Nanobody substitutions against an antibiotic biosynthesis monooxygenase

A surface that mixes greasy side chains, a charged carboxylate and exposed backbone asks a binder to bury the first without stranding the others. Such was the site on this antibiotic biosynthesis monooxygenase from Gammaproteobacteria, a helical face beside a strand. All structures and binding outcomes here came from computational prediction, and none was measured experimentally.

Target sequence: MIYVTAELQIKPEVDLIQAKQQIQTFCSDMESEVGCVQATATYDVEDERRVILWERYQDQAAIEAHFAMPHTQAFIALGLTELVKATNSRF

Starting nanobody: QVQLQESGGGLVQPGGSLRLSCAASGDIFNTNIVGWYRQAPGHQRELVAVKTKHGFTYYTESVKGRFTISRDNARKMVYLQMNSLKPEDTAVYYCNAIKIDLSGSSYGPKFYWGQGTQVTVSS

A model of the two together, with the target as the first chain:
Amino acid sequence: MIYVTAELQIKPEVDLIQAKQQIQTFCSDMESEVGCVQATATYDVEDERRVILWERYQDQAAIEAHFAMPHTQAFIALGLTELVKATNSRF
Amino acid sequence: QVQLQESGGGLVQPGGSLRLSCAASGDIFNTNIVGWYRQAPGHQRELVAVKTKHGFTYYTESVKGRFTISRDNARKMVYLQMNSLKPEDTAVYYCNAIKIDLSGSSYGPKFYWGQGTQVTVSS
């Protein structure tokens, strides 16, 4: 099991409500992936444009499959966020 | 520097077969994901098939059972075998590769595209 935190920044020109809806849809799509066990979006209590995605994958192959999925590429193409940092961890 | 070059497109009758080839140069063939996309006139580019370094494959529903993606690491080639072709398969087909950095602040995909090859399915 690989745990991922992905910190995203919603761009200032993007509507916040629209961005949250698209991120929620993306998380739902991620959980439809065979190897993605969890995809949960949380928002910084002091800045709602700062997002932490809490992700769990079965293994490294599942992370690769995640980036191969059409919904992942579609979300990136929306251009709503910038990646600030991602961290992979495990027990 | 990464370059992809497709070949094998052409005109074929419904029910026919084609094999598309993609020659990769540079270090791209050690990338995490290889794939094929297609774009018909007036439509957005859509994913057809992908294959990851660890063997995961995905096919869009309209080609499942008819198309097969494969790779030959020694020859730095990616293939798409297309069987039972239909008029709706008519499109420009693009070879694609994705390099992923899975660590630190550079985490994210980098996309590489070929020039495209035309496939036309018509009687």
């Amino acid at each position: 099991m690989i745990y991922v935190t992905a910190e995203l920044q919603i761009k200032p020109e993007v509507d916040l409500i629209q961005a949250k809806q698209q991120i929620q849809t993306f998380c739902s799509d991620m959980e439809s992936e065979v190897g993605c066990v969890q995809a949960t979006a949380t928002y910084d209590v002091e800045d709602e444009r700062r997002v932490i995605l809490w992700e769990r994958y079965q293994d490294q192959a599942a992370i690769e499959a995640h980036f191969a999925m059409p919904h992942t590429q579609a979300f990136i193409a929306l251009g709503l966020t910038e990646l600030v940092k991602a961290t992979n961890s495990r027990f | 520097q990464v370059q992809l070059q497709e070949s094998g497109g052409g005109l074929v009758q419904p029910g026919g077969s084609l094999r598309l080839s993609c020659a990769a140069s540079g270090d791209i063939f050690n990338t995490n994901i290889v794939g094929w996309y297609r774009q018909a006139p007036g439509h957005q580019r859509e994913l057809v098939a992908v294959k990851t370094k660890h063997g995961f494959t995905y096919y869009t529903e309209s080609v499942k059972g008819r198309f097969t993606i494969s790779r030959d690491n020694a020859r730095k080639m990616v293939y798409l075998q297309m069987n039972s072709l239909k008029p709706e398969d008519t499109a420009v087909y693009y070879c694609n590769a994705i390099k992923i950095d899975l660590s630190g602040s550079s985490y994210g995909p980098k996309f590489y595209w070929g020039q495209g090859t035309q496939v036309t399915v018509s009687s």

Numbering runs sequentially along each chain, without an antibody scheme. Every substitution was in the nanobody, and each variant was compared with the parent sequence, the best design up to that point.

T52->R, in CDR2, made predicted binding much weaker. Threonine had rested against target E64, and the variant could not be placed reliably. Arginine might have paired with that glutamate, but probably lacked the room.

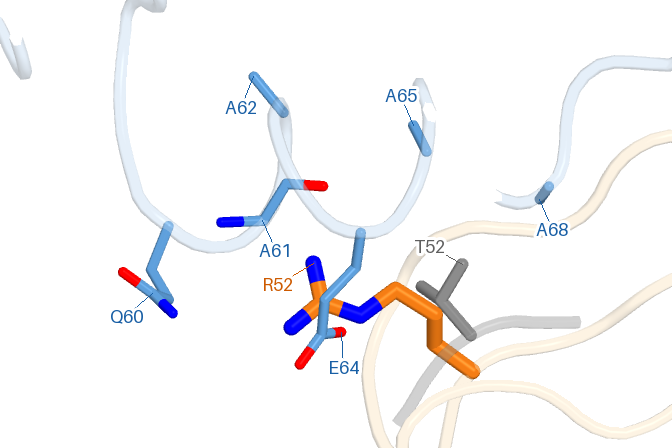
T52->R laid onto the parent's pose near target A61, E64 and A65, with the old side chain gray, the new one orange and target residues blue. In every panel, a dashed line is a polar contact in that particular model; the text goes by what most predictions agree on, which may be fewer bonds.

H54->Y, also in CDR2, was expected to hurt. Histidine had touched target A61 and hydrogen-bonded to target E64, while tyrosine left the binding mode uncertain. Its longer ring may have been unable to reproduce that bond.

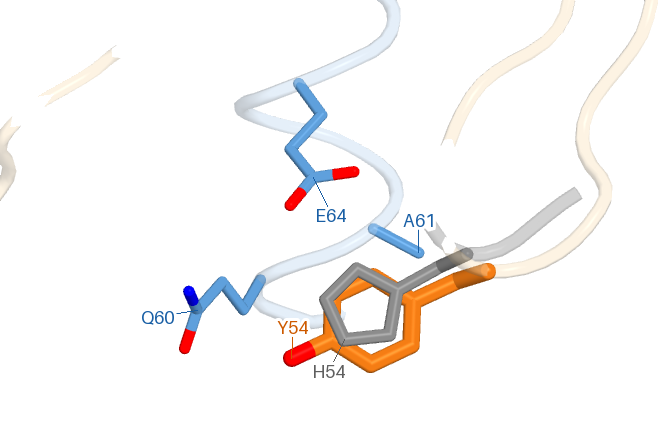
H54->Y beside target Q60, A61 and E64.

I33->V, in CDR1, left predicted binding about the same. The shorter side chain traded target F67 and A68 for E64, and some CDR3 contacts lapsed, apparently at little cost. The parent sequence was kept.

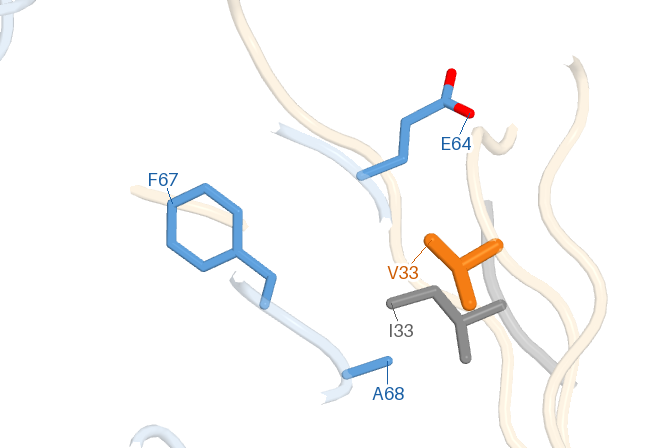
I33->V with target E64, F67 and A68.

With T52->Y, predicted binding fell sharply. Threonine's contact with target E64 gave way to an unsettled model. Two quite different large residues had now fared badly here, suggesting a tight space.

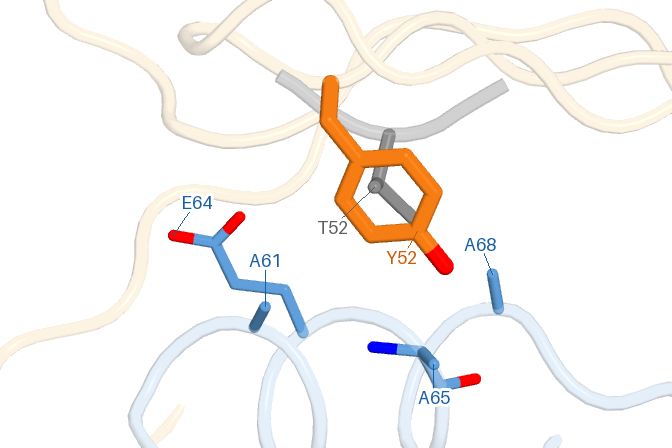
T52->Y near target A61, E64, A65 and A68.

L102->V, in CDR3, weakened predicted binding. Leucine had lain against target Q60 and I63, its backbone bonded to target N88. No dependable arrangement emerged for valine, which may have been too short to cover that patch.

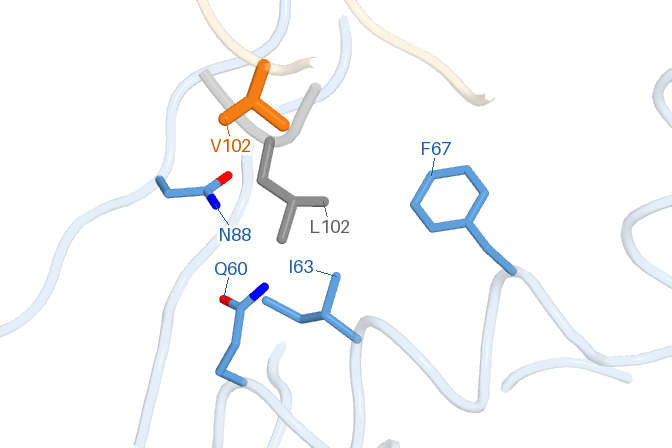
L102->V with target Q60, I63, F67 and N88.

I33->Y was expected to hurt badly. Isoleucine had fitted against target F67 and A68, whereas tyrosine yielded no trustworthy complex. Since valine was tolerated, the ring probably crowded the helix.

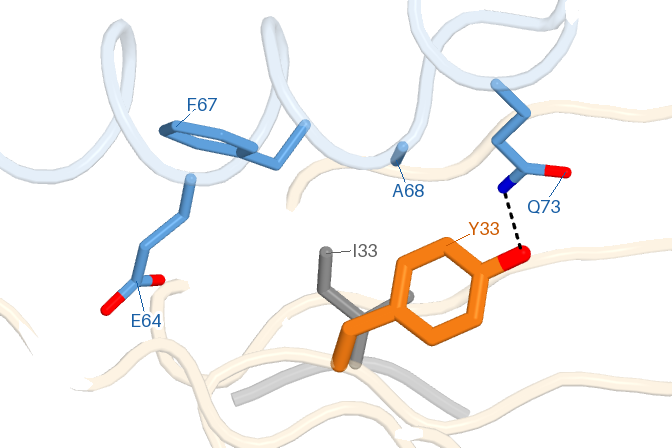
I33->Y near target E64, F67, A68 and Q73.

Y58->F, in CDR2, made no appreciable difference to predicted binding and was not adopted. Either ring lay against target P70, so the hydroxyl seemed dispensable.

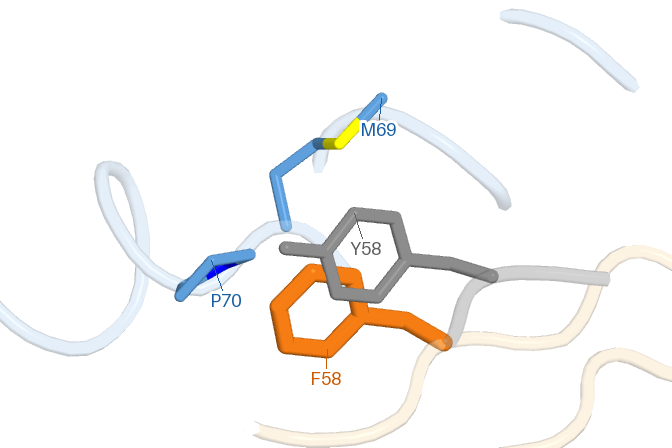
Y58->F beside target M69 and P70.

Predicted binding was far weaker with I100->H, in CDR3. Isoleucine had made a nonpolar contact with target F67, and the histidine variant found no convincing orientation. A polar ring probably suited this greasy spot poorly.

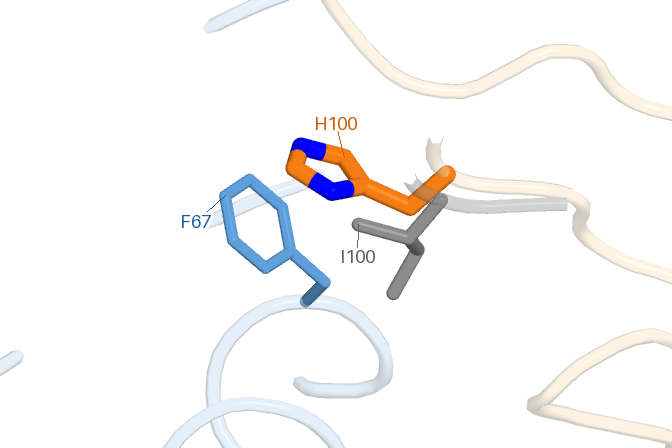
I100->H beside target F67.

V50->K in CDR2, together with I100->G, was expected to hurt greatly. The original residues had touched target A68 and F67 respectively, and the new complex was unresolved. Either the long cation or the loss of a hydrophobic side chain could have been responsible.

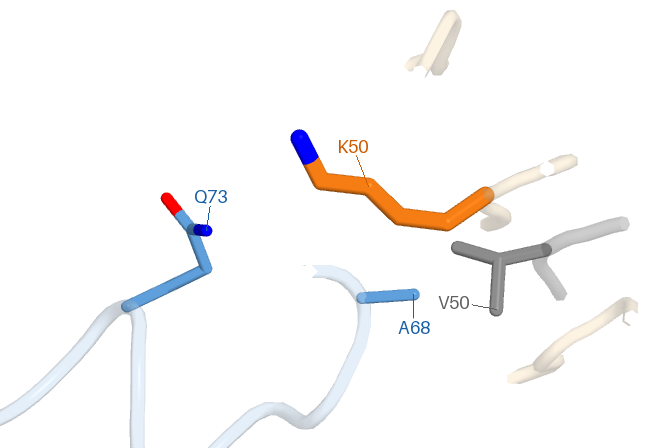
V50->K near target A68 and Q73.

K53->R, in CDR2, was neutral for predicted binding, so lysine stayed. Both cations only grazed target E64, which suggested a peripheral position.

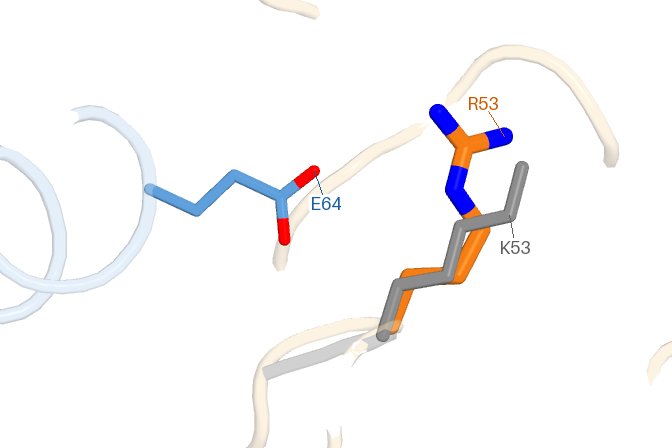
K53->R beside target E64.

V50->D made predicted binding much stronger and became the parent sequence. Aspartate sat against target A68 as valine had, so the local contact did not explain the gain. Elsewhere, binder K53 closed on target E64, and binder G104 and S106 formed backbone-to-backbone hydrogen bonds with target N88 and A86, while binder Y107 left target F67 and L83. This pairing of CDR3 with the strand may have supplied the benefit, though how aspartate encouraged it was unclear.

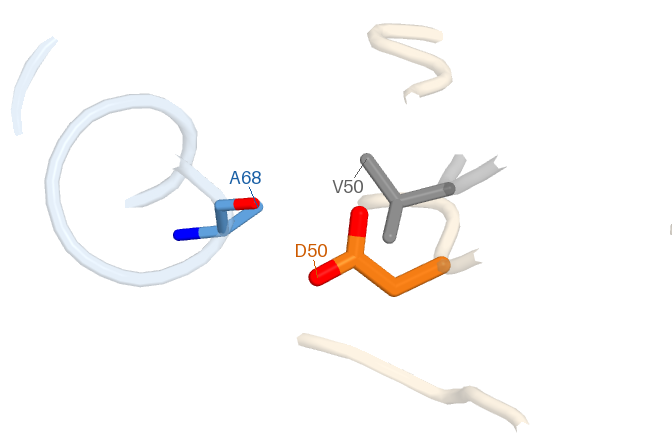
V50->D beside target A68.

I100->L was expected to help and was carried forward. In the new parent sequence isoleucine touched target E64 and F67, and leucine did likewise. No added contact accounted for the improvement, but moving the branch away from the backbone may have eased the fit while preserving the nonpolar character.

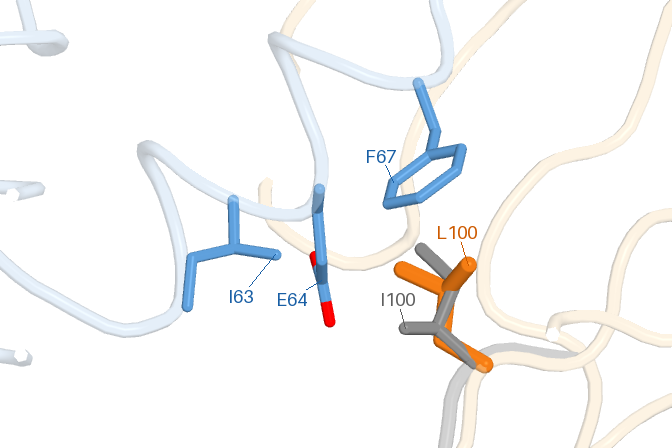
I100->L with target I63, E64 and F67.

L102->F and F111->V, both in CDR3, together strengthened predicted binding, and both entered the parent sequence. F102 kept leucine's contacts with target Q60 and I63. F111 had only brushed target Q73 and I76, and valine made no lasting contact. Binder L100 also reached target I63, and the backbone of binder D101 bonded to target N88. A broader nonpolar face at 102 was a plausible cause, but neither substitution was tested alone.

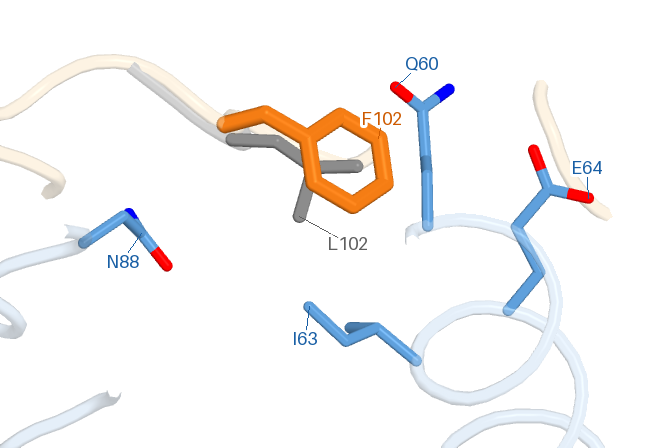
L102->F with target Q60, I63, E64 and N88.

Combining I98->R and S106->G in CDR3 left predicted binding far weaker. Isoleucine had skimmed target F67 and Q73, while arginine hydrogen-bonded to the F67 backbone. Glycine lost serine's backbone pairing with target A86, and the bonds from binder D101 and S103 to target N88 vanished. Release of the strand probably outweighed the new bond, although either substitution could have triggered it.

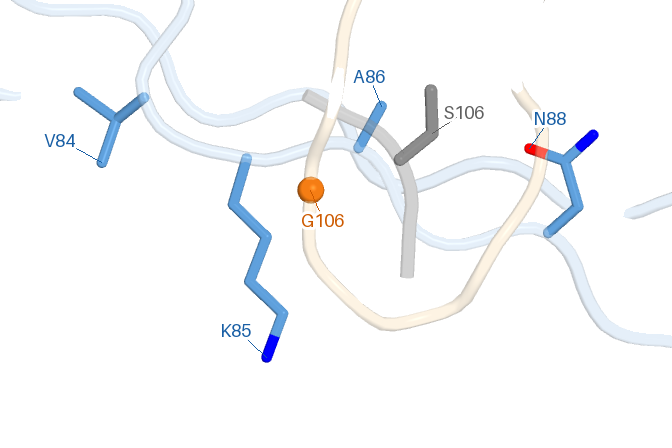
S106->G near target V84, K85, A86 and N88.

I33->V paired with P109->G, in CDR3, was expected to hurt. Valine retained target F67 and A68 this time, but glycine gave up proline's contact with F67. The nanobody shifted, and binder F102 moved off target Q60 and onto F67. The earlier tolerance of I33->V pointed toward the loss of the rigid proline, though that test had used a different parent sequence.

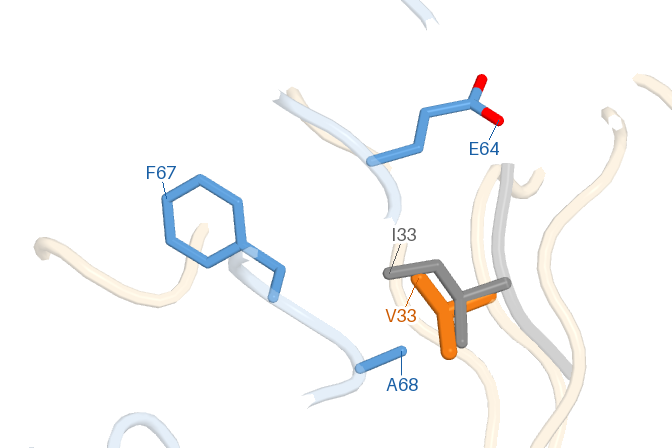
I33->V with target E64, F67 and A68.

Predicted binding was essentially unchanged by I98->T, which was not retained. Threonine dropped isoleucine's marginal contacts with target F67 and Q73, implying that they contributed little.

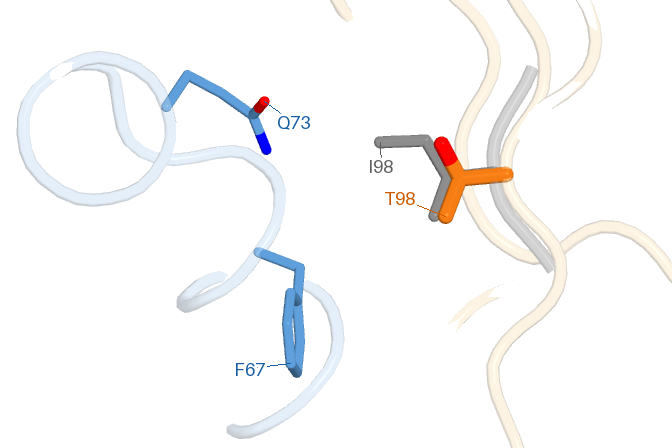
I98->T near target F67 and Q73.

L100->P brought a large loss in predicted binding. Leucine had spanned target I63, E64 and F67, and with proline the model offered no reliable placement. Proline has less reach and restricts the backbone, either of which could have disrupted the loop.

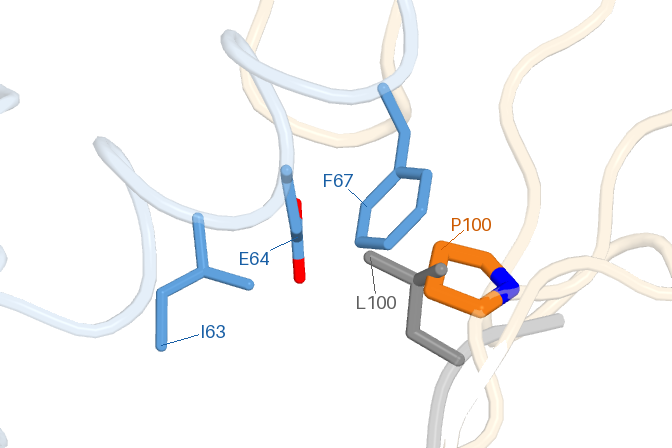
L100->P with target I63, E64 and F67.

D101->Y, in CDR3, gave weaker predicted binding. The backbone hydrogen bond to target N88 dwindled to a glancing contact, binder S103 lost its bond to N88 too, and binder L100 left target I63. Because D101 had bonded through its backbone, its side chain may have mattered by shaping the loop.

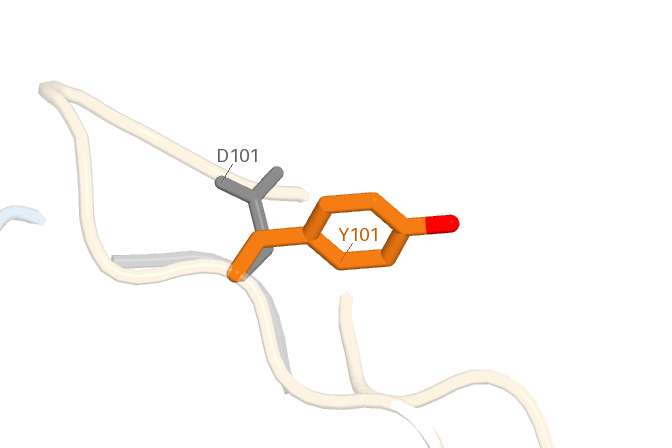
D101->Y, with no target residue close enough to be drawn.

The best design carried V50->D, I100->L, L102->F and F111->V. Its predicted binding was much stronger than that of the starting nanobody, and its interface was modelled with confidence.

Final nanobody: QVQLQESGGGLVQPGGSLRLSCAASGDIFNTNIVGWYRQAPGHQRELVADKTKHGFTYYTESVKGRFTISRDNARKMVYLQMNSLKPEDTAVYYCNAIKLDFSGSSYGPKVYWGQGTQVTVSS

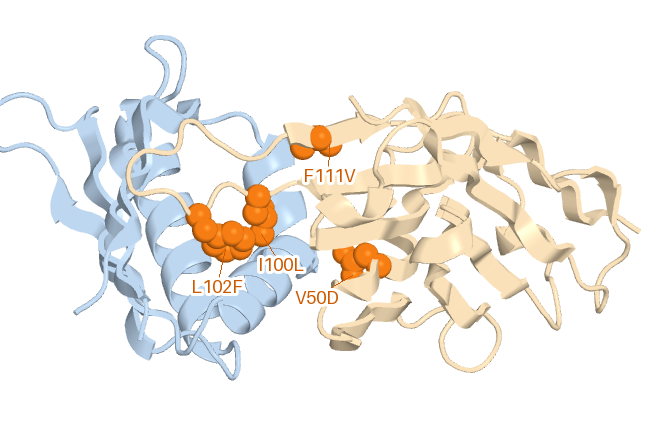
The whole final complex, with the target pale blue, the nanobody pale orange and side chains that differ from the start as orange spheres.

The predictions favored nonpolar cover over target I63, F67 and A68: leucine at binder position 100, a compact aliphatic residue at 33, proline at 109, and leucine or phenylalanine at 102, the latter tested only alongside F111->V. Around target E64 they favored a small residue at 52 and histidine at 54, with binder N32 also donating a hydrogen bond. Aromatic rings at 56 and 58 covered target M69 and P70. Aspartate at 50 gave the largest predicted gain, accompanied by CDR3 backbone bonds to target A86 and N88, which in the best design ran through binder D101, S103 and S106.

Binder positions 53 and 58 tolerated conservative changes, and 98 accepted threonine. The predictions argued against bulk at 33 and 52, tyrosine at 54 or 101, histidine or proline at 100, and valine at 102. Glycine in CDR3 was also suspect, although it only ever appeared with a second substitution.